Mutational analysis of a minibinder against a bacterial response regulator

The target is a response regulator from a Verrucomicrobiota bacterium, possibly a single domain of the protein.

Target sequence: MKSESNQRTVGLMTEGERSLYILVVEDHPDTRRALEMFLQALGHELKLASDVKAALDLAAAGRRFDLLLSDLRLPDGNGWDLLRRLEESGRRPQQAIAISGWSSENDLAKSKGAGFRAHLIKPLAPETLIAALVEVTEAILSEERTEAVQDYTAEIDSSRRTDA

Starting binder sequence: MNELVKLFKRLLKAALAFFIAILREYLDDGDGDFSDEEAEERFDRFLDFLENRFERYAERSDDPPELKELFEDTVEELEEEYEEALEEEEQ

Predicted structure:
Amino acid sequence: MKSESNQRTVGLMTEGERSLYILVVEDHPDTRRALEMFLQALGHELKLASDVKAALDLAAAGRRFDLLLSDLRLPDGNGWDLLRRLEESGRRPQQAIAISGWSSENDLAKSKGAGFRAHLIKPLAPETLIAALVEVTEAILSEERTEAVQDYTAEIDSSRRTDA
Amino acid sequence: MNELVKLFKRLLKAALAFFIAILREYLDDGDGDFSDEEAEERFDRFLDFLENRFERYAERSDDPPELKELFEDTVEELEEEYEEALEEEEQ
């Protein structure tokens, strides 16, 4: 029941794409609440953090997130460092999107080098965020298909060894 | 039907809240040098985006008259709230 409602909502804006589990990191209270409302209305599941420490605690506490959506400027660090620390702890979300007023070629290169799929420039238009979410969803689905093929191949190899 | 109207109303209000919050943060940071013309253009693109998504969704479902009226009422509400947000930042 709830899953079907989420799919209909996602279909309204993303034409039938998957519901994501998103870690949102944003220190501005009004923007954080607005992102929560918007992403939930799009059919996604969220956990919210206002800084790097809270984000790390949330990532350590539950199942792996599909997406990190993070402001790069945070009160106790930055989003590039956050993603690196998540990777070091084995808790890196499958995909990551950066949101920032920082738009220099160096800043964009740092986001790409840190592993962010997209670096969205403030002020963020809703349609720009949706386009990035579509790209992320396609990447997640493609990776899941690749993992399924690899798992099947490994299972076949193990079976052939046993038979051999 | 009532479920579809609830979903659509929720989405429209969330999109408005998102747009206003991002705009307020941008203006508050002092980096915003939006002309009134540029701000209105961004808002118009946002409304066009919502209308296009509504039309695509309505084409794939029964499109009740009340959904169209809800959209129009919500757009008027969006426009009023947007104007209020801009006036607050200019003062």

All structures and binding changes described here are computational predictions, not laboratory measurements.

The first variant, F49K, replaces a phenylalanine on the binder's second helix that rests against target Met13, Glu127 and Ile130. Predicted recognition of the target is poorer, and the starting design remains the incumbent, the design on which the next variant is built. No reliable binding pose emerges. Lysine could in principle pair with the glutamate, but it is probably a poor cover for the two nonpolar side chains.

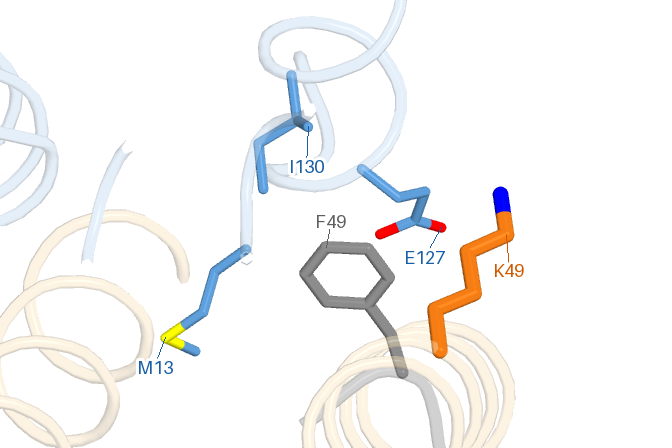
F49K is shown beside target Met13, Glu127 and Ile130, with the old side chain in gray, the new one in orange and target residues in blue. Each close-up shows one of several predicted models, with close polar atoms joined by dashes; the description keeps to bonds found in a majority of the models.

E3N+L4I+I22L alters the binder's first helix, where Glu3 has no stable contact, Leu4 grazes target Arg8, and Ile22 lies against target Pro123 and Leu124. Together the mutations compromise the predicted affinity, and they are discarded. The binder cannot be placed with confidence, so contacts do not reveal which mutation is responsible.

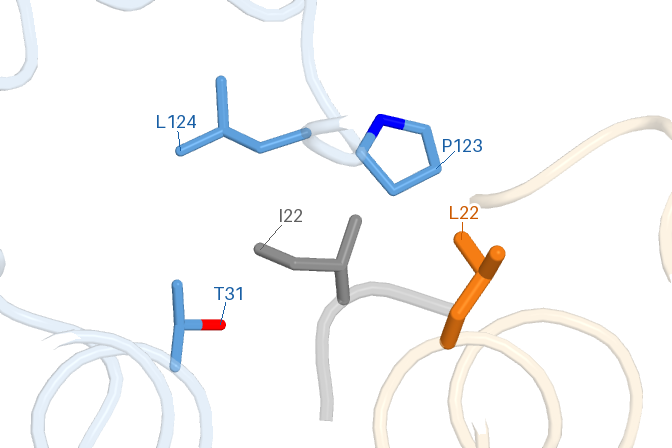
I22L is shown with target Thr31, Pro123 and Leu124.

A14V+R53S changes both helices. Binder Ala14 sits against target Met37 and Phe38, while binder Arg53 hydrogen-bonds to the backbone of target Leu12 and Met13 and forms a salt bridge with Glu15. When the pair is applied, contact with the target is expected to weaken, so the incumbent stands. The pose is again uncertain. Valine may crowd a close-fitting site, or serine may offer too little surface, but the effects cannot be separated.

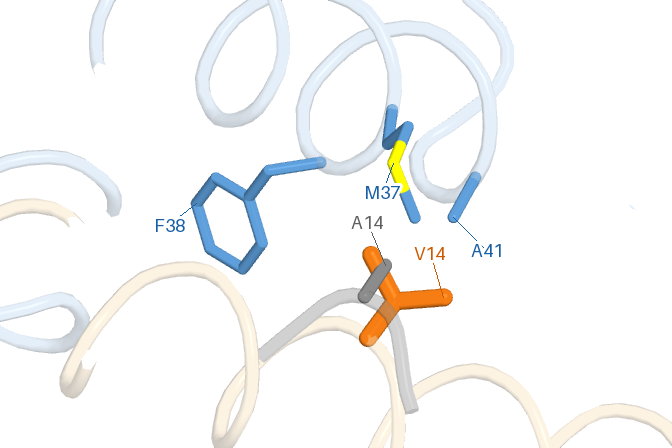
A14V is shown with target Met37, Phe38 and Ala41.

F18P removes a first-helix ring that lies in a hydrophobic patch formed by target Ala34, Leu35, Phe38, Leu124, Pro126 and Leu129. Modelled recognition is poorer, and the mutation is dropped. No dependable pose is found. Proline lacks the amide hydrogen needed for helical hydrogen bonding, so it probably distorts the helix as well as covering less of the patch.

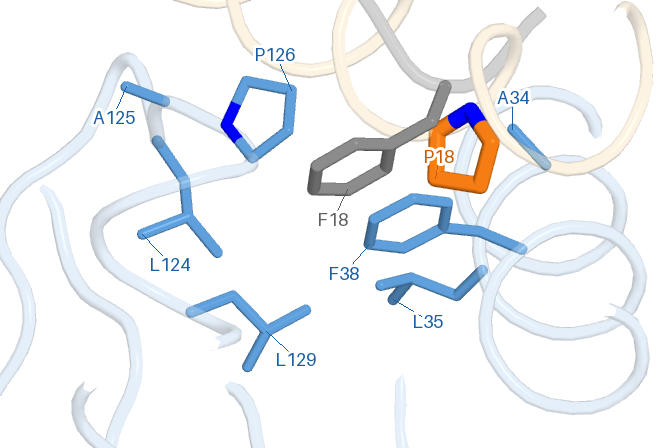
F18P is laid onto the earlier pose, near target Ala34, Leu35, Phe38, Leu124 and Pro126.

A15G+F18L+F34I changes the same ring, along with binder Ala15, which touches target Phe38, and the binder's loop residue Phe34, which brushes target Pro123. The combination gives an improved predicted affinity and becomes the incumbent. Leu18 keeps target Ala34, Leu35 and Phe38, Gly15 only skims the surface, and Ile34 makes no lasting contact. Binder Arg10 and Phe46 gain target Ala41 and Glu127, respectively. Smaller side chains may let the helix settle differently, although no single mutation can be credited.

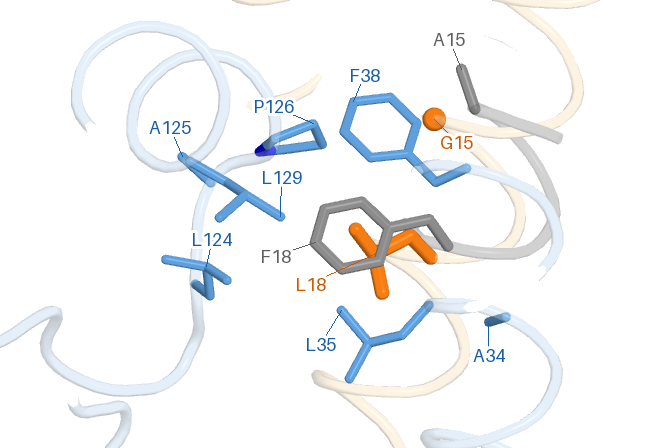
F18L and A15G are shown with target Ala34, Leu35, Phe38 and Pro126.

I22A trims the first-helix side chain facing target Pro123 and Leu124. With this mutation, binding is predicted to strengthen greatly, and it is carried forward. Ala22 retains only Leu124, while binder Phe8 now reaches target Leu12 and binder Leu11 reaches target Phe38. Some contacts go, including a hydrogen bond from binder Arg42 to the backbone of target Pro123. Isoleucine was plausibly too bulky for the helix to seat well against this target loop.

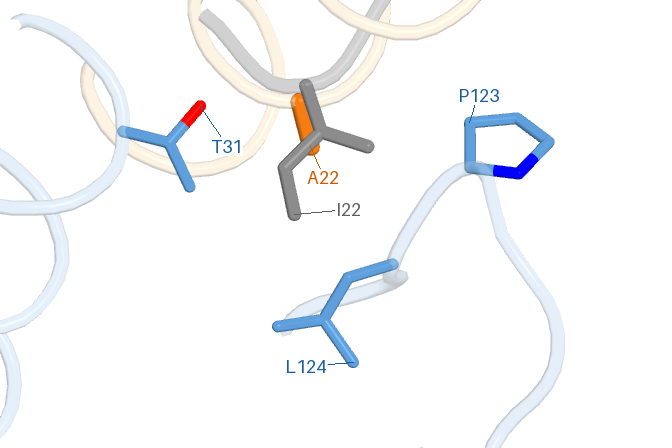
I22A is shown with target Thr31, Pro123 and Leu124.

L11M exchanges a first-helix leucine that contacts target Thr9, Met13, Phe38, Ala41 and Leu42. Computed recognition is intact but no better, so leucine stays. The methionine keeps target Met13, Ala41 and Leu42, and two hydrogen bonds elsewhere disappear. The site seems to tolerate another nonpolar chain of similar size.

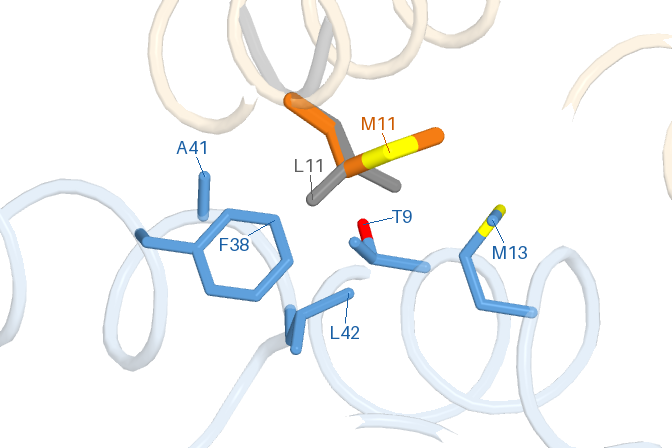
L11M is shown with target Thr9, Met13, Phe38, Ala41 and Leu42.

L7K+R10K places two lysines early in the first helix, where Leu7 touches target Ser5 and Arg10 now has no stable partner. The predicted affinity is improved, and both mutations join the incumbent. Neither lysine holds a steady contact, and binder Leu11 loses target Thr9, so the contacts do not explain the gain. Lysine may simply suit an exposed edge better than leucine.

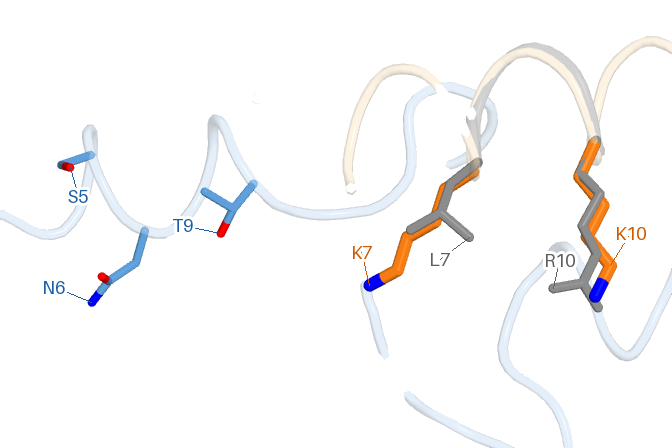
L7K and R10K are shown with target Ser5, Asn6 and Thr9.

Y26D replaces a tyrosine near the end of the first helix that lies over target Lys122 and Pro123. Contact with the target is expected to weaken, and tyrosine is retained. Asp26 touches only the proline and forms no salt bridge with the lysine. It probably offers too little packing surface, and it adds negative charge beside binder Glu25, already close to acidic target residues.

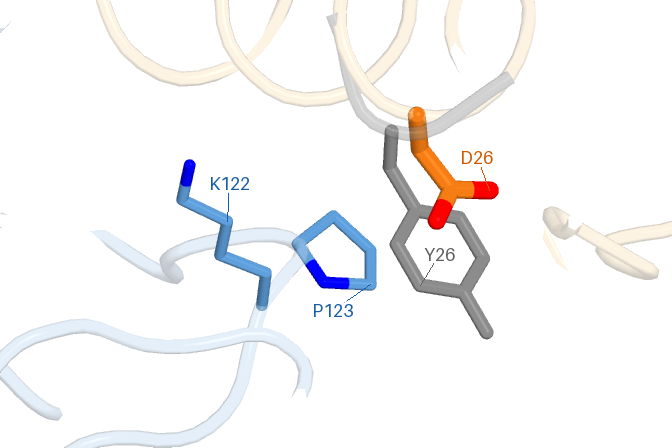
Y26D is shown with target Lys122 and Pro123.

N52E puts a charge at a second-helix position with no persistent target contact. In this variant, predicted recognition is essentially unchanged, and the incumbent is kept. Glu52 also finds no partner, as would be expected of a side chain facing solvent in this pose.

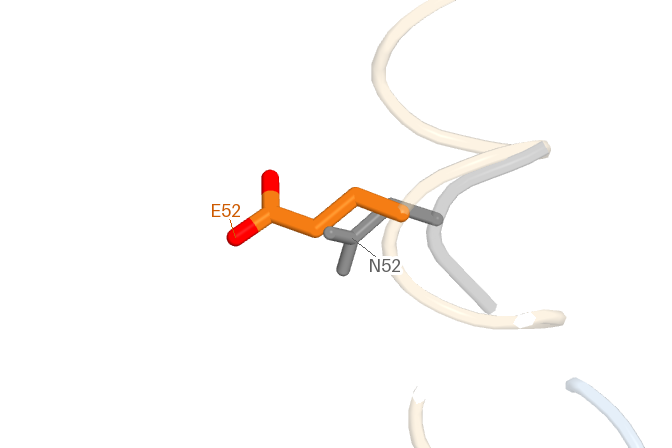
N52E is shown, with no target residue near enough to be drawn.

F19D+F46L+S61D removes two binder phenylalanines, one on each helix, that both rest on target Pro126, and changes a loop serine with no stable contact. The modelled affinity is severely compromised, and the variant is rejected. The pose shifts, Asp19 and Leu46 only graze the target loop, and Asp61 remains unengaged. Binder Leu11 also loses target Met13 and Phe38. A likely cause is the loss of aromatic cover over the proline, with a charge now beside it, though the mutations are not tested separately.

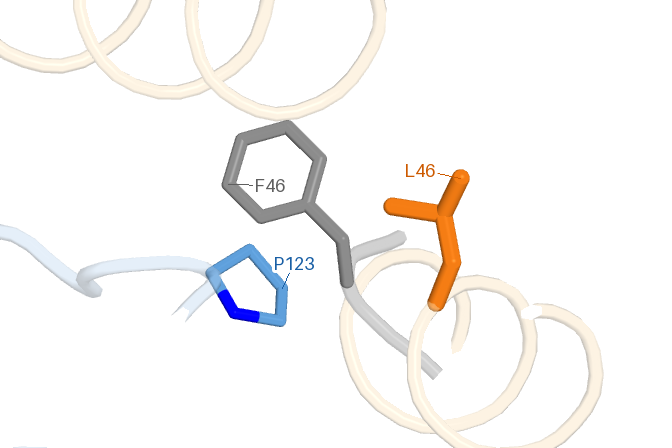
F46L is shown near target Pro123, with the old binder laid onto the new pose.

Y26I substitutes a branched aliphatic chain for the ring over target Lys122 and Pro123. Binding is predicted to weaken sharply, leaving the incumbent in place. Ile26 still touches both residues, while binder Arg53 loses its hydrogen bond to the backbone of target Met13. These changes hardly explain so large an effect, but hydrophobicity alone seems insufficient here, and a flat ring may matter.

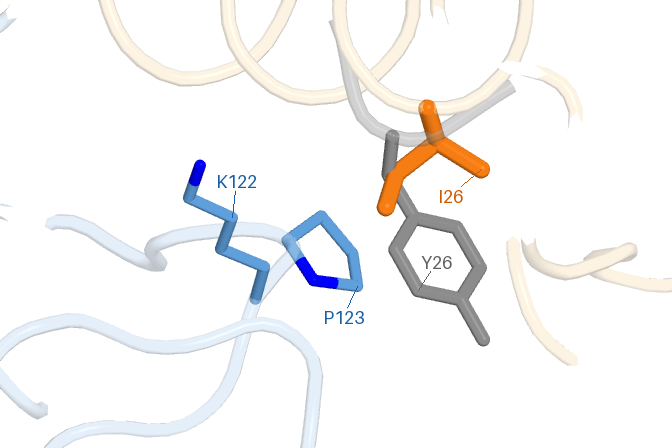
Y26I is shown with target Lys122 and Pro123.

A21F+F49I enlarges binder Ala21, which lightly contacts target Asp30, Thr31 and Ala34, and shrinks binder Phe49, now against target Glu127 and Ile130. Predicted recognition is much poorer, and neither mutation is kept. Phe21 presses on Asp30 and Ala34, Ile49 loses Ile130, and target Met13 loses contacts with binder Leu11, Leu50 and Arg53. The result agrees with F49K in suggesting a need for the ring at 49, although added bulk at 21 could also wedge the surfaces apart.

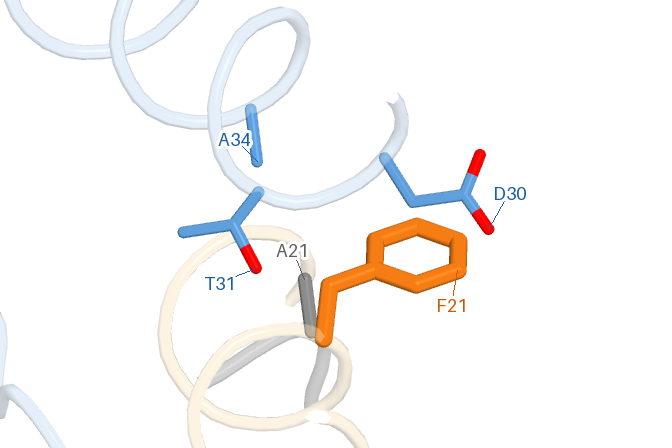
A21F is shown with target Asp30, Thr31 and Ala34.

Y26W+N52E+R53V changes the tyrosine over target Lys122 and Pro123, the unengaged binder Asn52, and binder Arg53, which hydrogen-bonds to the target backbone from Leu12 to Thr14 and pairs with Glu15. The predicted affinity is improved, making this variant the incumbent. In a shifted pose, Trp26 keeps both partners and adds target Gly101, Glu52 meets target Val10, and Val53 scarcely reaches the surface. Binder Arg42 gains a hydrogen bond to the backbone of target Leu124. The larger ring may cover the loop better, but its contribution is not isolated. The polar contacts of Arg53 appear dispensable in this setting.

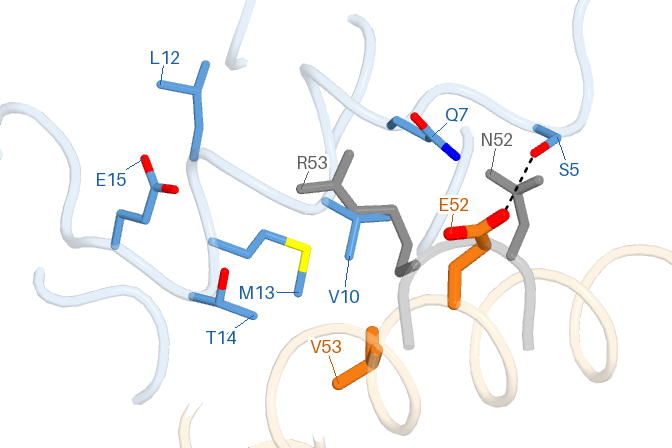
R53V and N52E are shown with target Val10, Leu12, Met13, Thr14 and Glu15.

R60L replaces a second-helix arginine that just reaches target Thr14 and Glu15. When it is applied, predicted binding persists about unchanged, and it is not adopted. Leu60 has no stable contact, and binder Glu52 loses target Val10, which suggests that both interactions are peripheral.

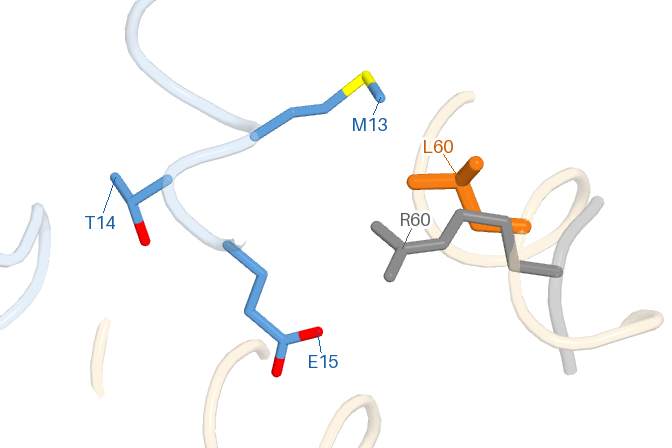
R60L is shown with target Met13, Thr14 and Glu15.

F19W+F46Y+R60H enlarges both binder rings on target Pro126 and replaces the same arginine. Computed recognition is far poorer, so the incumbent stands. Trp19 spreads across target Pro123 to Pro126, Tyr46 keeps Pro126, and His60 is unengaged. Binder Trp26 loses target Gly101, and the hydrogen bond from binder Arg42 moves from target Leu124 to Pro123. Since position 60 tolerates leucine, the larger rings are the likelier cause, perhaps by disturbing the fit along the loop despite touching more of it.

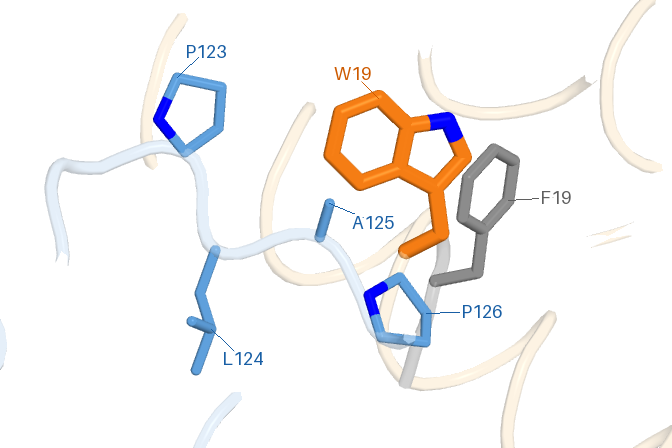
F19W is shown with target Pro123, Leu124, Ala125 and Pro126.

The best design overall carries L7K+R10K+A15G+F18L+I22A+Y26W+F34I+N52E+R53V. Its interface is modelled with confidence, and it is predicted to bind far better than the starting design.

Final binder sequence: MNELVKKFKKLLKAGLALFIAALREWLDDGDGDISDEEAEERFDRFLDFLEEVFERYAERSDDPPELKELFEDTVEELEEEYEEALEEEEQ

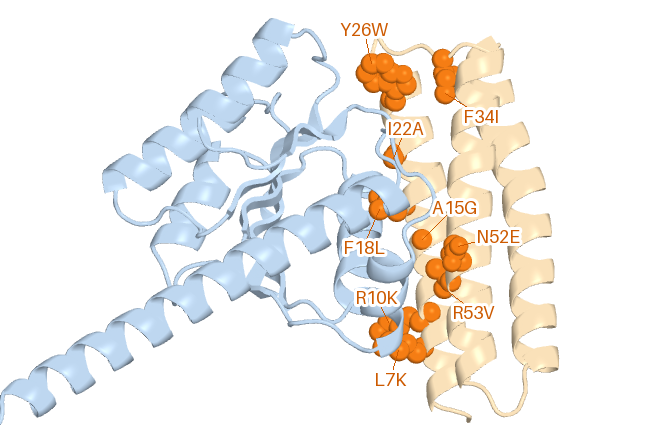
The final complex is shown with the target in pale blue, the binder in pale orange and the side chains that differ from the start as orange spheres.

The predictions favor a binder whose first helix presents modest nonpolar side chains, Leu11, Ala14 and Leu18, to the surface around target Phe38, with a small alanine at 22 against target Leu124. That alanine gives the clearest gain from a single mutation. Around this core they favor aromatic rings: phenylalanines at 19 and 46 on target Pro126, tryptophan or tyrosine at 26 over target Lys122 and Pro123, and phenylalanine at 49 against target Met13 and Ile130. Polar support in the final model, not probed by mutation, comes from binder Glu25 and Asp29, which pair with target Lys122 and Arg73, respectively, and from binder Arg42.

Binder positions 7, 10, 52 and 60 appear tolerant of change. The predictions disfavor proline at 18 and loss of the ring at 26 or 49. On the less direct evidence of combined mutations, they also disfavor extra bulk at 14 or 21 and replacement of the phenylalanine pair at 19 and 46, whether by smaller side chains or by larger rings.